The target is a pilus assembly protein from Acinetobacter equi, or possibly one domain of it. The binding site combines two strand segments, nearby loops and a small part of a helix.

Target sequence: MGVFMHNYELRIDLSDKEALYHSDMPYVLGGGLFIPSKLNVSMGEVLSIRLVLPEEEQEILLKAKVVWMSQKQNGIKPQGFGVQILGEDSIFYKAKAEKLLAGIKANARSSYTM

The binder is a 123-residue nanobody with this starting sequence: QVQLQESGGGLVQAGGSLRLSCAASERTSSSAVMGWFRQAPGREREFLAQISWSGGRTYYAESVKDRTTISRDNAKNTVYLEMNNLNADDTGIYFCAASRGGVALVNGDAFYWGQGTQVTVSS

Predicted structure:
Amino acid sequence: MGVFMHNYELRIDLSDKEALYHSDMPYVLGGGLFIPSKLNVSMGEVLSIRLVLPEEEQEILLKAKVVWMSQKQNGIKPQGFGVQILGEDSIFYKAKAEKLLAGIKANARSSYTM
Amino acid sequence: QVQLQESGGGLVQAGGSLRLSCAASERTSSSAVMGWFRQAPGREREFLAQISWSGGRTYYAESVKDRTTISRDNAKNTVYLEMNNLNADDTGIYFCAASRGGVALVNGDAFYWGQGTQVTVSS
Repeated sequence: MGVFMHNYELRIDLSDKEALYHSDMPYVLGGGLFIPSKLNVSMGEVLSIRLVLPEEEQEILLKAKVVWMSQKQNGIKPQGFGVQILGEDSIFYKAKAEKLLAGIKANARSSYTM
Repeated sequence: QVQLQESGGGLVQAGGSLRLSCAASERTSSSAVMGWFRQAPGREREFLAQISWSGGRTYYAESVKDRTTISRDNAKNTVYLEMNNLNADDTGIYFCAASRGGVALVNGDAFYWGQGTQVTVSS
């Protein structure tokens, strides 16, 4: 049965823009995050997350559902899980992530359009 | 493949301070969190403190928060633990640990561990 987390909260620091870029899963409905982790989670489990984003001083409390799990197969991606951000937190997260990550994509395009 | 090496352990008098270092063999990911645990004889391993590699955000166990400082030197891939006003209950093996993502070490998500360094507090 183990869908509970005893502490009920995961603390996740993505305060670096590069870290957020690698974790962001914009193709997930409502916005998503991939979290490199050894934690034992189950598909469909709802997690309470204290998340730190770039340029934010305060943690954001959000709920997210496990929608993907990754093993160390293929050697390229780390072990971890992907979550779908739930409810109204999705709107805030997506807006913040889009603003923060737009500069990274623009720099990459500039590099290839020389 | 990150290797962690602690240093600075040894014999300390009660009321004194410890200052530990943990050097990482290479930079962990930019989202990594590094920190410290300890294990006293006959007790479970106990979280003490962590610091994010990016931004330097810290988090401390409540039991040691008032006398403990964690810091980092990104250029040296090194984190430091300072703990003051030591007593006999602080005797144990102190371990450095690191995550690969931003998940806090207190949540149990350490990917890498050092071998530990012994700290012994004498009265």

Numbering runs sequentially along each chain and follows no antibody scheme. All structures are computed models, and all effects on binding are predicted from them, not measured.

On the target, the site covers the strand E9 to D13, the loop L14 to D16, helical A19, the stretch I35 to L39, and the loop residues P78 and Q79. In the starting binder, G102 and A104 of CDR3 form backbone hydrogen bonds with target D13 and R11, while CDR1 and CDR2 lie around D13, D16 and A19. Each step changes the best design so far, called the incumbent.

With F111E in CDR3, binding is expected to decrease relative to the starting design. The phenylalanine rests against target P36, S37 and K38, whereas the glutamate variant cannot be placed reliably. This surface probably prefers a ring to a carboxylate, despite the nearby lysine, and F111 stays.

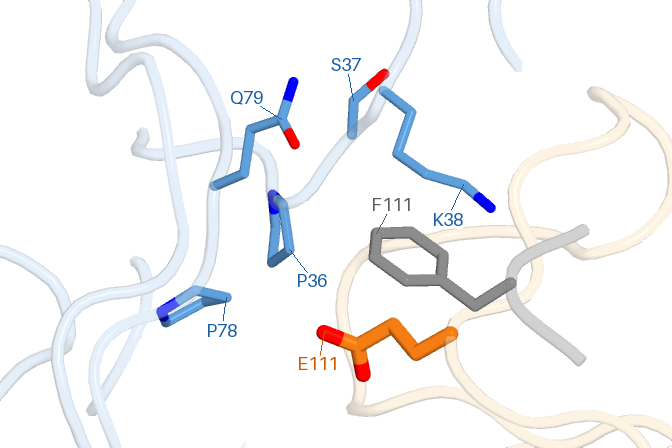
Binder change F111E beside target P36, S37 and K38, with the old side chain gray, the new one orange and target residues blue. These views use one predicted model apiece and draw its polar contacts as dashes; some don't hold up in repeat predictions, and the text doesn't count them.

S31N+D109N, in CDR1 and CDR3, is predicted to bind more tightly than the incumbent. Binder N31 keeps the contact with target A19 and adds a hydrogen bond to the D13 backbone. Binder N109 still bonds to target S37 but gives up the aspartate's contacts with K38 and L39. Elsewhere, binder V103 settles against target P36, and binder N107 loses its bond to the R11 backbone. The gain cannot be assigned to either change here, and both are carried forward.

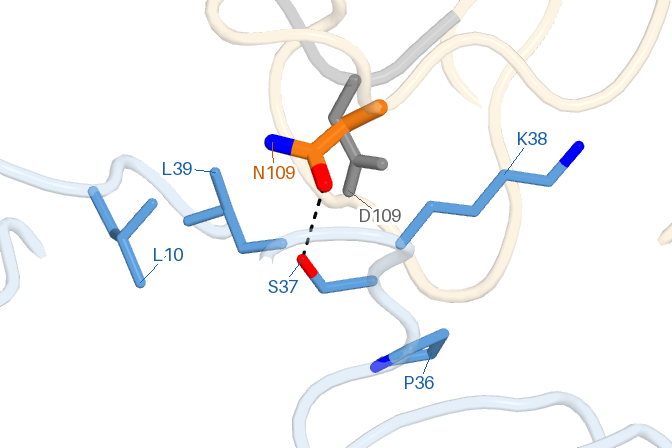
Binder change D109N beside target S37, K38 and L39.

Relative to the incumbent, N31H+Y59R is predicted to make an equivalent binder. The histidine keeps target A19 and trades the D13 backbone bond for packing against H22. In CDR2, R59 lies against target R11 as the tyrosine did, but brings two positive charges together. Gains and losses may cancel, and neither change is kept.

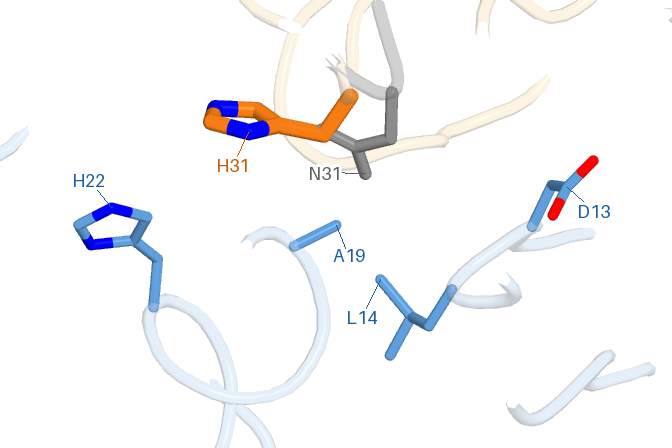
Binder change N31H beside target D13, A19 and H22.

The computed affinity conferred by R100L, in CDR3, exceeds that of the incumbent. The arginine lies against target P36 and P78 and hydrogen-bonds to Q73 and the I76 backbone. Leucine keeps only the proline contacts, and binder S52 and V103 also loosen their hold on target D13 and P36. A plausible reason for the gain is that leucine covers the nonpolar prolines without the cost of partly burying a charge. L100 joins the incumbent.

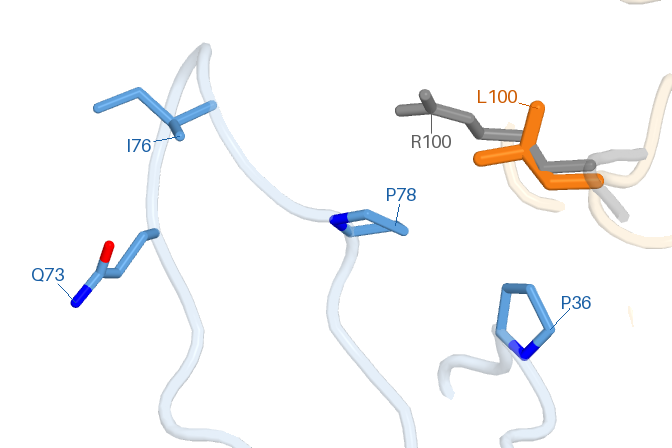
Binder change R100L beside target P36, Q73, I76 and P78.

The S52Y+V103Y variant is modelled as a far weaker binder than the incumbent. S52 in CDR2 only grazes target D13, and V103 in CDR3 sits loosely by target R11, I12, I35 and P36. With both tyrosines, no dependable binding geometry emerges. Light contact evidently need not mean room for a ring, although either change could be responsible. Both are dropped.

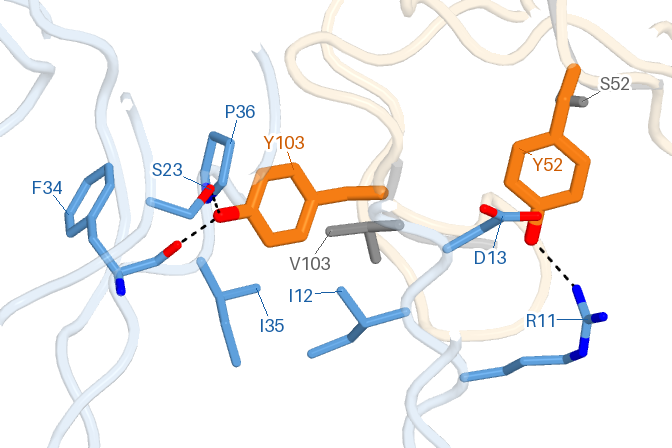
Binder changes S52Y+V103Y beside target R11, I12, D13, I35 and P36.

The binder is next changed by S52N+F111Y, and the predicted result is stronger binding. Asparagine reaches target D13 with a hydrogen bond where serine made only glancing contact. Tyrosine preserves what phenylalanine does in the incumbent, packing against target P36, S37, K38, P78 and Q79 and bonding through its backbone to K38. It also bonds to the Q79 backbone, presumably through its hydroxyl. Either addition could explain the gain, and both changes are retained.

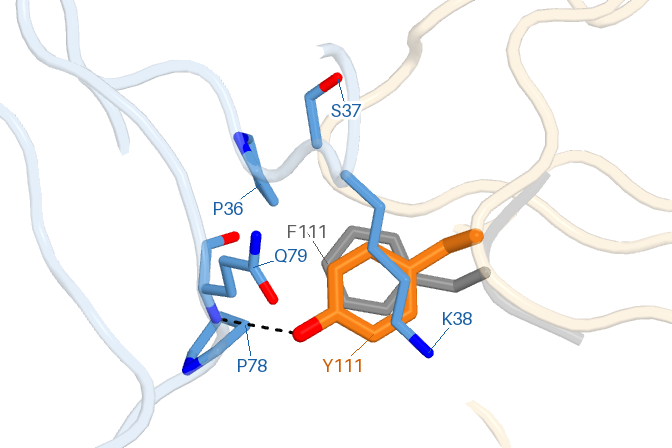
Binder change F111Y beside target P36, K38, P78 and Q79.

With Y111E, binding is expected to fall far below that of the incumbent. The tyrosine spans the target's P36 to K38 stretch and the P78 loop, and without it the binder finds no reliable placement. As with F111E, a flexible acid seems unable to replace a broad aromatic face, so Y111 remains.

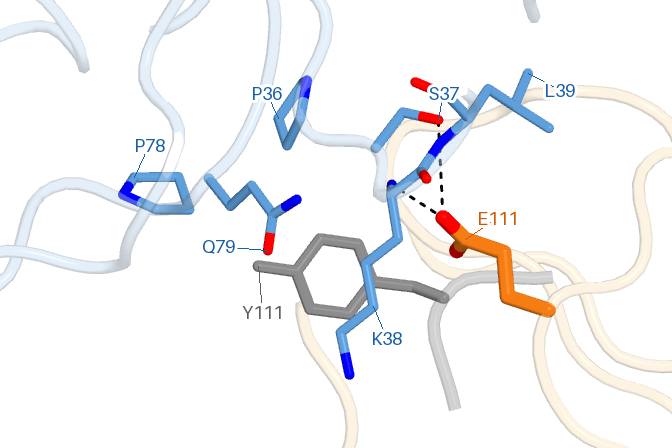
Binder change Y111E beside target P36, K38, P78 and Q79.

G101M, in CDR3, is predicted to bind more loosely than the incumbent. The glycine merely brushes target I12, L14 and P36, while methionine packs against H22, S23, F34 and P36. Binder S30 also gains a bond to target D16, and binder V103 a contact with P36. These added contacts do not explain the loss. The glycine, which may matter for loop shape, stays.

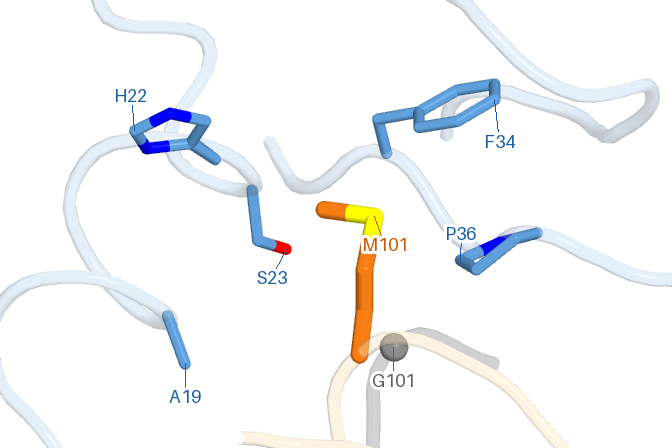
Binder change G101M beside target H22, S23, F34 and P36.

Relative to the incumbent, G102L is predicted to make a much poorer binder. The glycine pairs backbone to backbone with target D13, and the leucine variant yields no trustworthy complex. So close an approach of main chains probably leaves little room for a side chain, and the change is rejected.

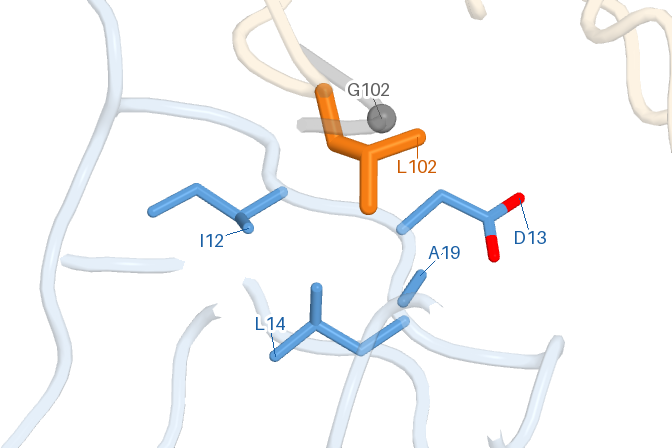
Binder change G102L beside target I12, D13, L14 and A19.

The computed affinity conferred by G101P+G102N trails that of the incumbent by a wide margin. The light contacts of binder G101 and the bond from G102 to target D13 give way to an uncertain binding mode. Proline restricts the backbone and asparagine adds bulk, so either might distort this part of CDR3. Neither is kept.

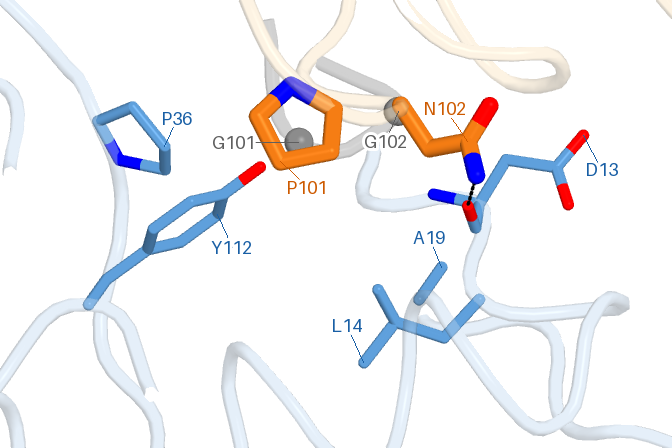
Binder changes G101P+G102N beside target D13, L14, A19 and P36.

The N52R variant is no different from the incumbent in modelled binding. In place of the asparagine's hydrogen bond, arginine lies along target D13, bonds to its backbone and forms salt bridges with D13 and D16. The cost of ordering and desolvating a long charged side chain may offset these gains. N52 stays.

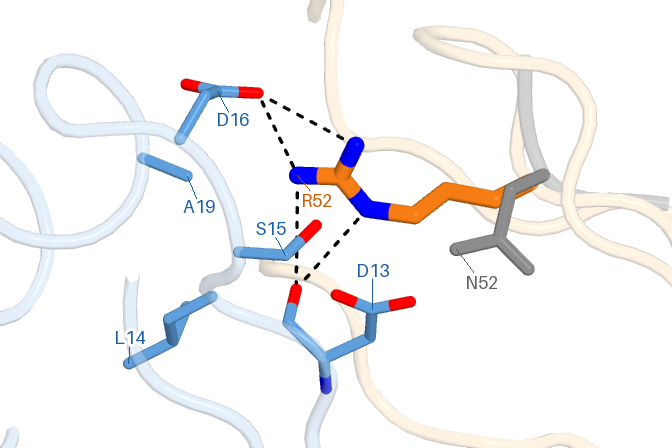
Binder change N52R beside target D13, S15 and D16.

The binder is changed by L100F+G102R, and a large impairment is predicted. Phenylalanine keeps the leucine's contacts with target P36 and P78 and adds target Y112. Arginine preserves the backbone bond with target D13 and forms a salt bridge with D16. The binder shifts, however, with its Y59, N109 and Y111 picking up target R11, S37 and Q73 respectively. The contacts alone do not explain the loss, but the shift suggests that the added bulk fits poorly. The pair is discarded.

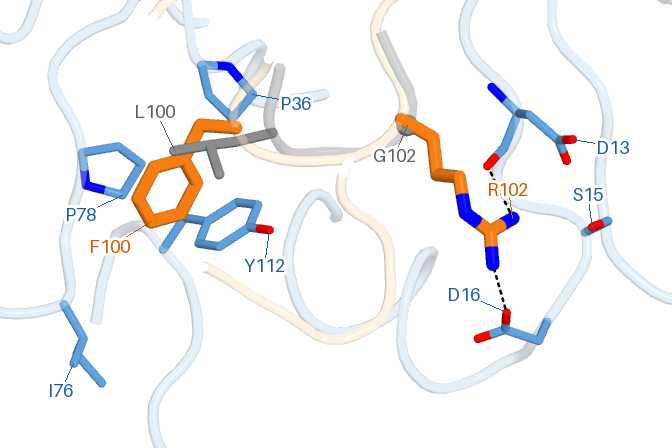
Binder changes L100F+G102R beside target D13, D16, P36, P78 and Y112.

With the reversion N31S, binding is expected to stay level with the incumbent. Both residues touch target A19; the asparagine shows no D13 bond in this incumbent, and serine adds a bond to target Y112. This hints that D109N mattered more in the earlier pair, though the background has since changed. N31 is retained.

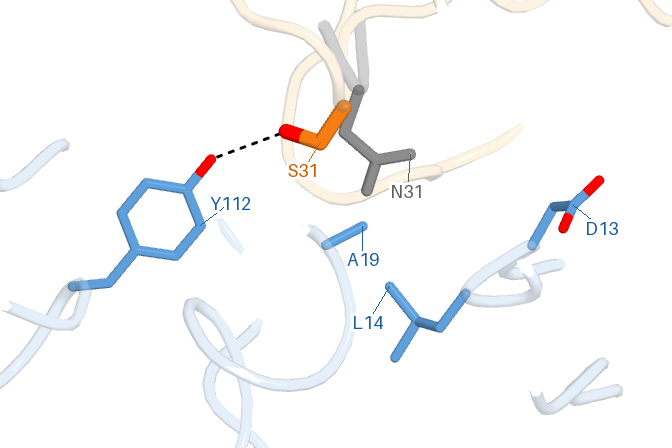
Binder change N31S beside target A19 and Y112.

L100K+G102S is predicted to bind far more loosely than the incumbent. Leucine's packing on the target prolines and glycine's bond to target D13 are replaced by a complex too uncertain to interpret. Restoring a charge at position 100 and adding a side chain at 102 could each contribute, and both changes are set aside.

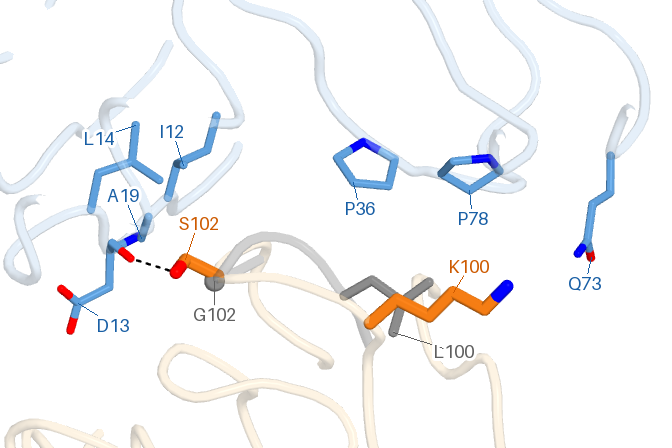
Binder changes L100K+G102S beside target D13, P36 and P78.

Relative to the incumbent, R57K in CDR2 is predicted to make an equally good binder. Lysine reproduces the arginine's salt bridge with target D13, and binder V103 gains a contact with target I12. Either positive side chain appears to serve, and R57 stays.

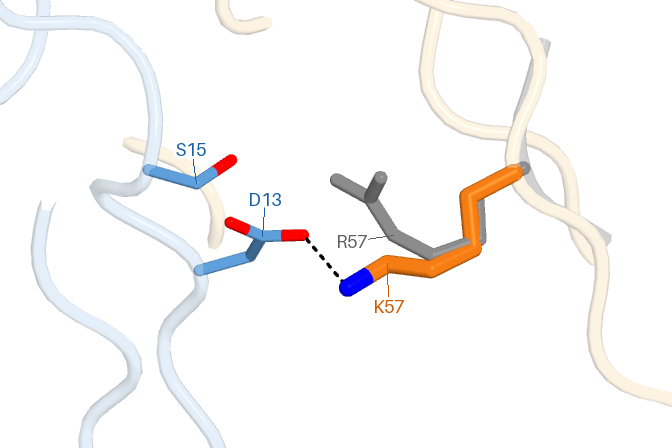
Binder change R57K beside target D13 and S15.

The computed affinity conferred by V103T trails that of the incumbent. Where valine makes only faint contacts, threonine bonds to the backbone of target P36, and binder N31 regains its bond to the D13 backbone. The two side chains are similar in shape, so the loss may reflect placing a hydroxyl among nonpolar target I12, I35 and P36. Valine is kept.

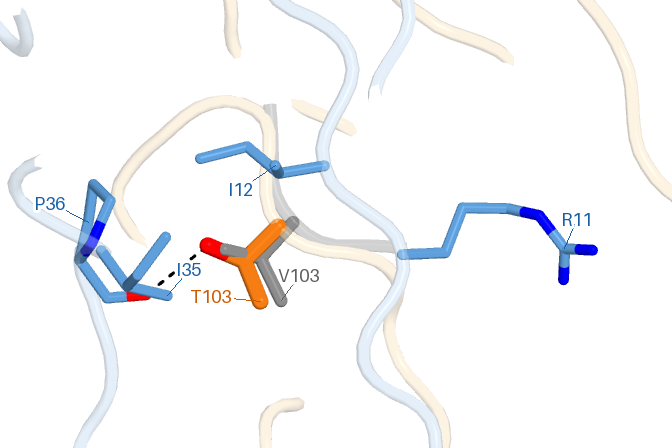
Binder change V103T beside target I12, I35 and P36.

The N107Y+Y111R variant is modelled as a much weaker binder than the incumbent. In CDR3, N107 scarcely reaches target E9, whereas Y111 covers the surface around target P36 and P78. The variant has no well-defined placement and is dropped. Loss of the ring at 111 is the likelier cause, but this step does not isolate it.

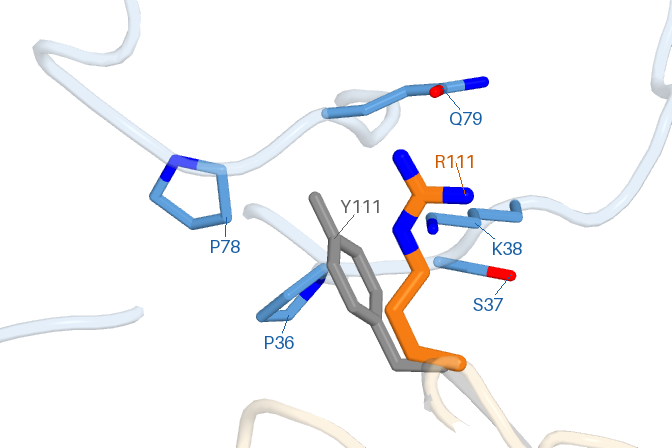
Binder change Y111R, laid onto the earlier design's pose, beside target P36, K38, P78 and Q79.

The binder is changed by N107K, with no net effect predicted. The asparagine is marginal to the interface, and lysine makes no lasting contact despite the nearby acid of target E9. The position seems to contribute little, and N107 remains.

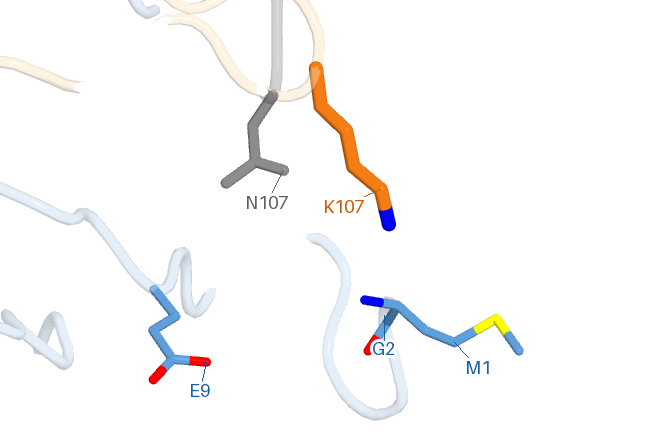
Binder change N107K beside target M1, G2 and E9.

With R57F+Y111G, binding is expected to decrease sharply relative to the incumbent. The changes remove both the charge that pairs with target D13 and the ring that lies across target P36 and P78, and no credible arrangement is found. Their separate effects are unknown, and neither is adopted.

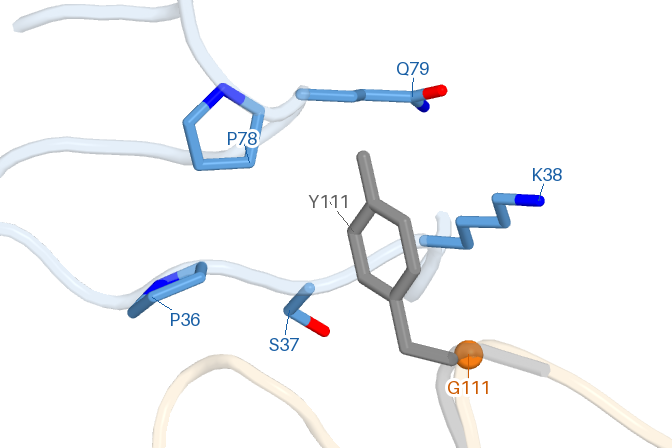
Binder change Y111G, laid onto the earlier design's pose, beside target P36, K38, P78 and Q79.

The best design overall carries S31N+S52N+R100L+D109N+F111Y. It is predicted to bind far better than the starting nanobody, through an interface modelled with moderate confidence.

Final sequence: QVQLQESGGGLVQAGGSLRLSCAASERTSSNAVMGWFRQAPGREREFLAQINWSGGRTYYAESVKDRTTISRDNAKNTVYLEMNNLNADDTGIYFCAASLGGVALVNGNAYYWGQGTQVTVSS

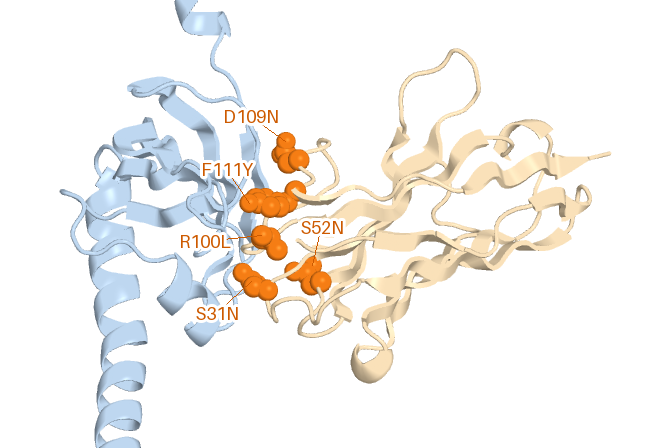
The final complex, with the target pale blue, the binder pale orange and the side chains that differ from the start as orange spheres.

Against this target, the predictions favor an interface carried mainly by CDR3. Binder G102 and A104 pair with the target backbone at D13 and R11, while leucine at 100 and an aromatic ring at 111, tyrosine in the best design, cover target P36 and P78. Glycine is preferred at binder positions 101 and 102, and valine at 103. In CDR2, asparagine or arginine at 52 and either arginine or lysine at 57 suit target D13. Neutral asparagine may be preferable to aspartate at binder position 109, while 31 and 107 allow some variation. The predictions argue against removing the ring at 111, restoring a positive charge at 100, making 103 polar, or adding bulk from 101 to 103, even where the new side chain makes more contacts.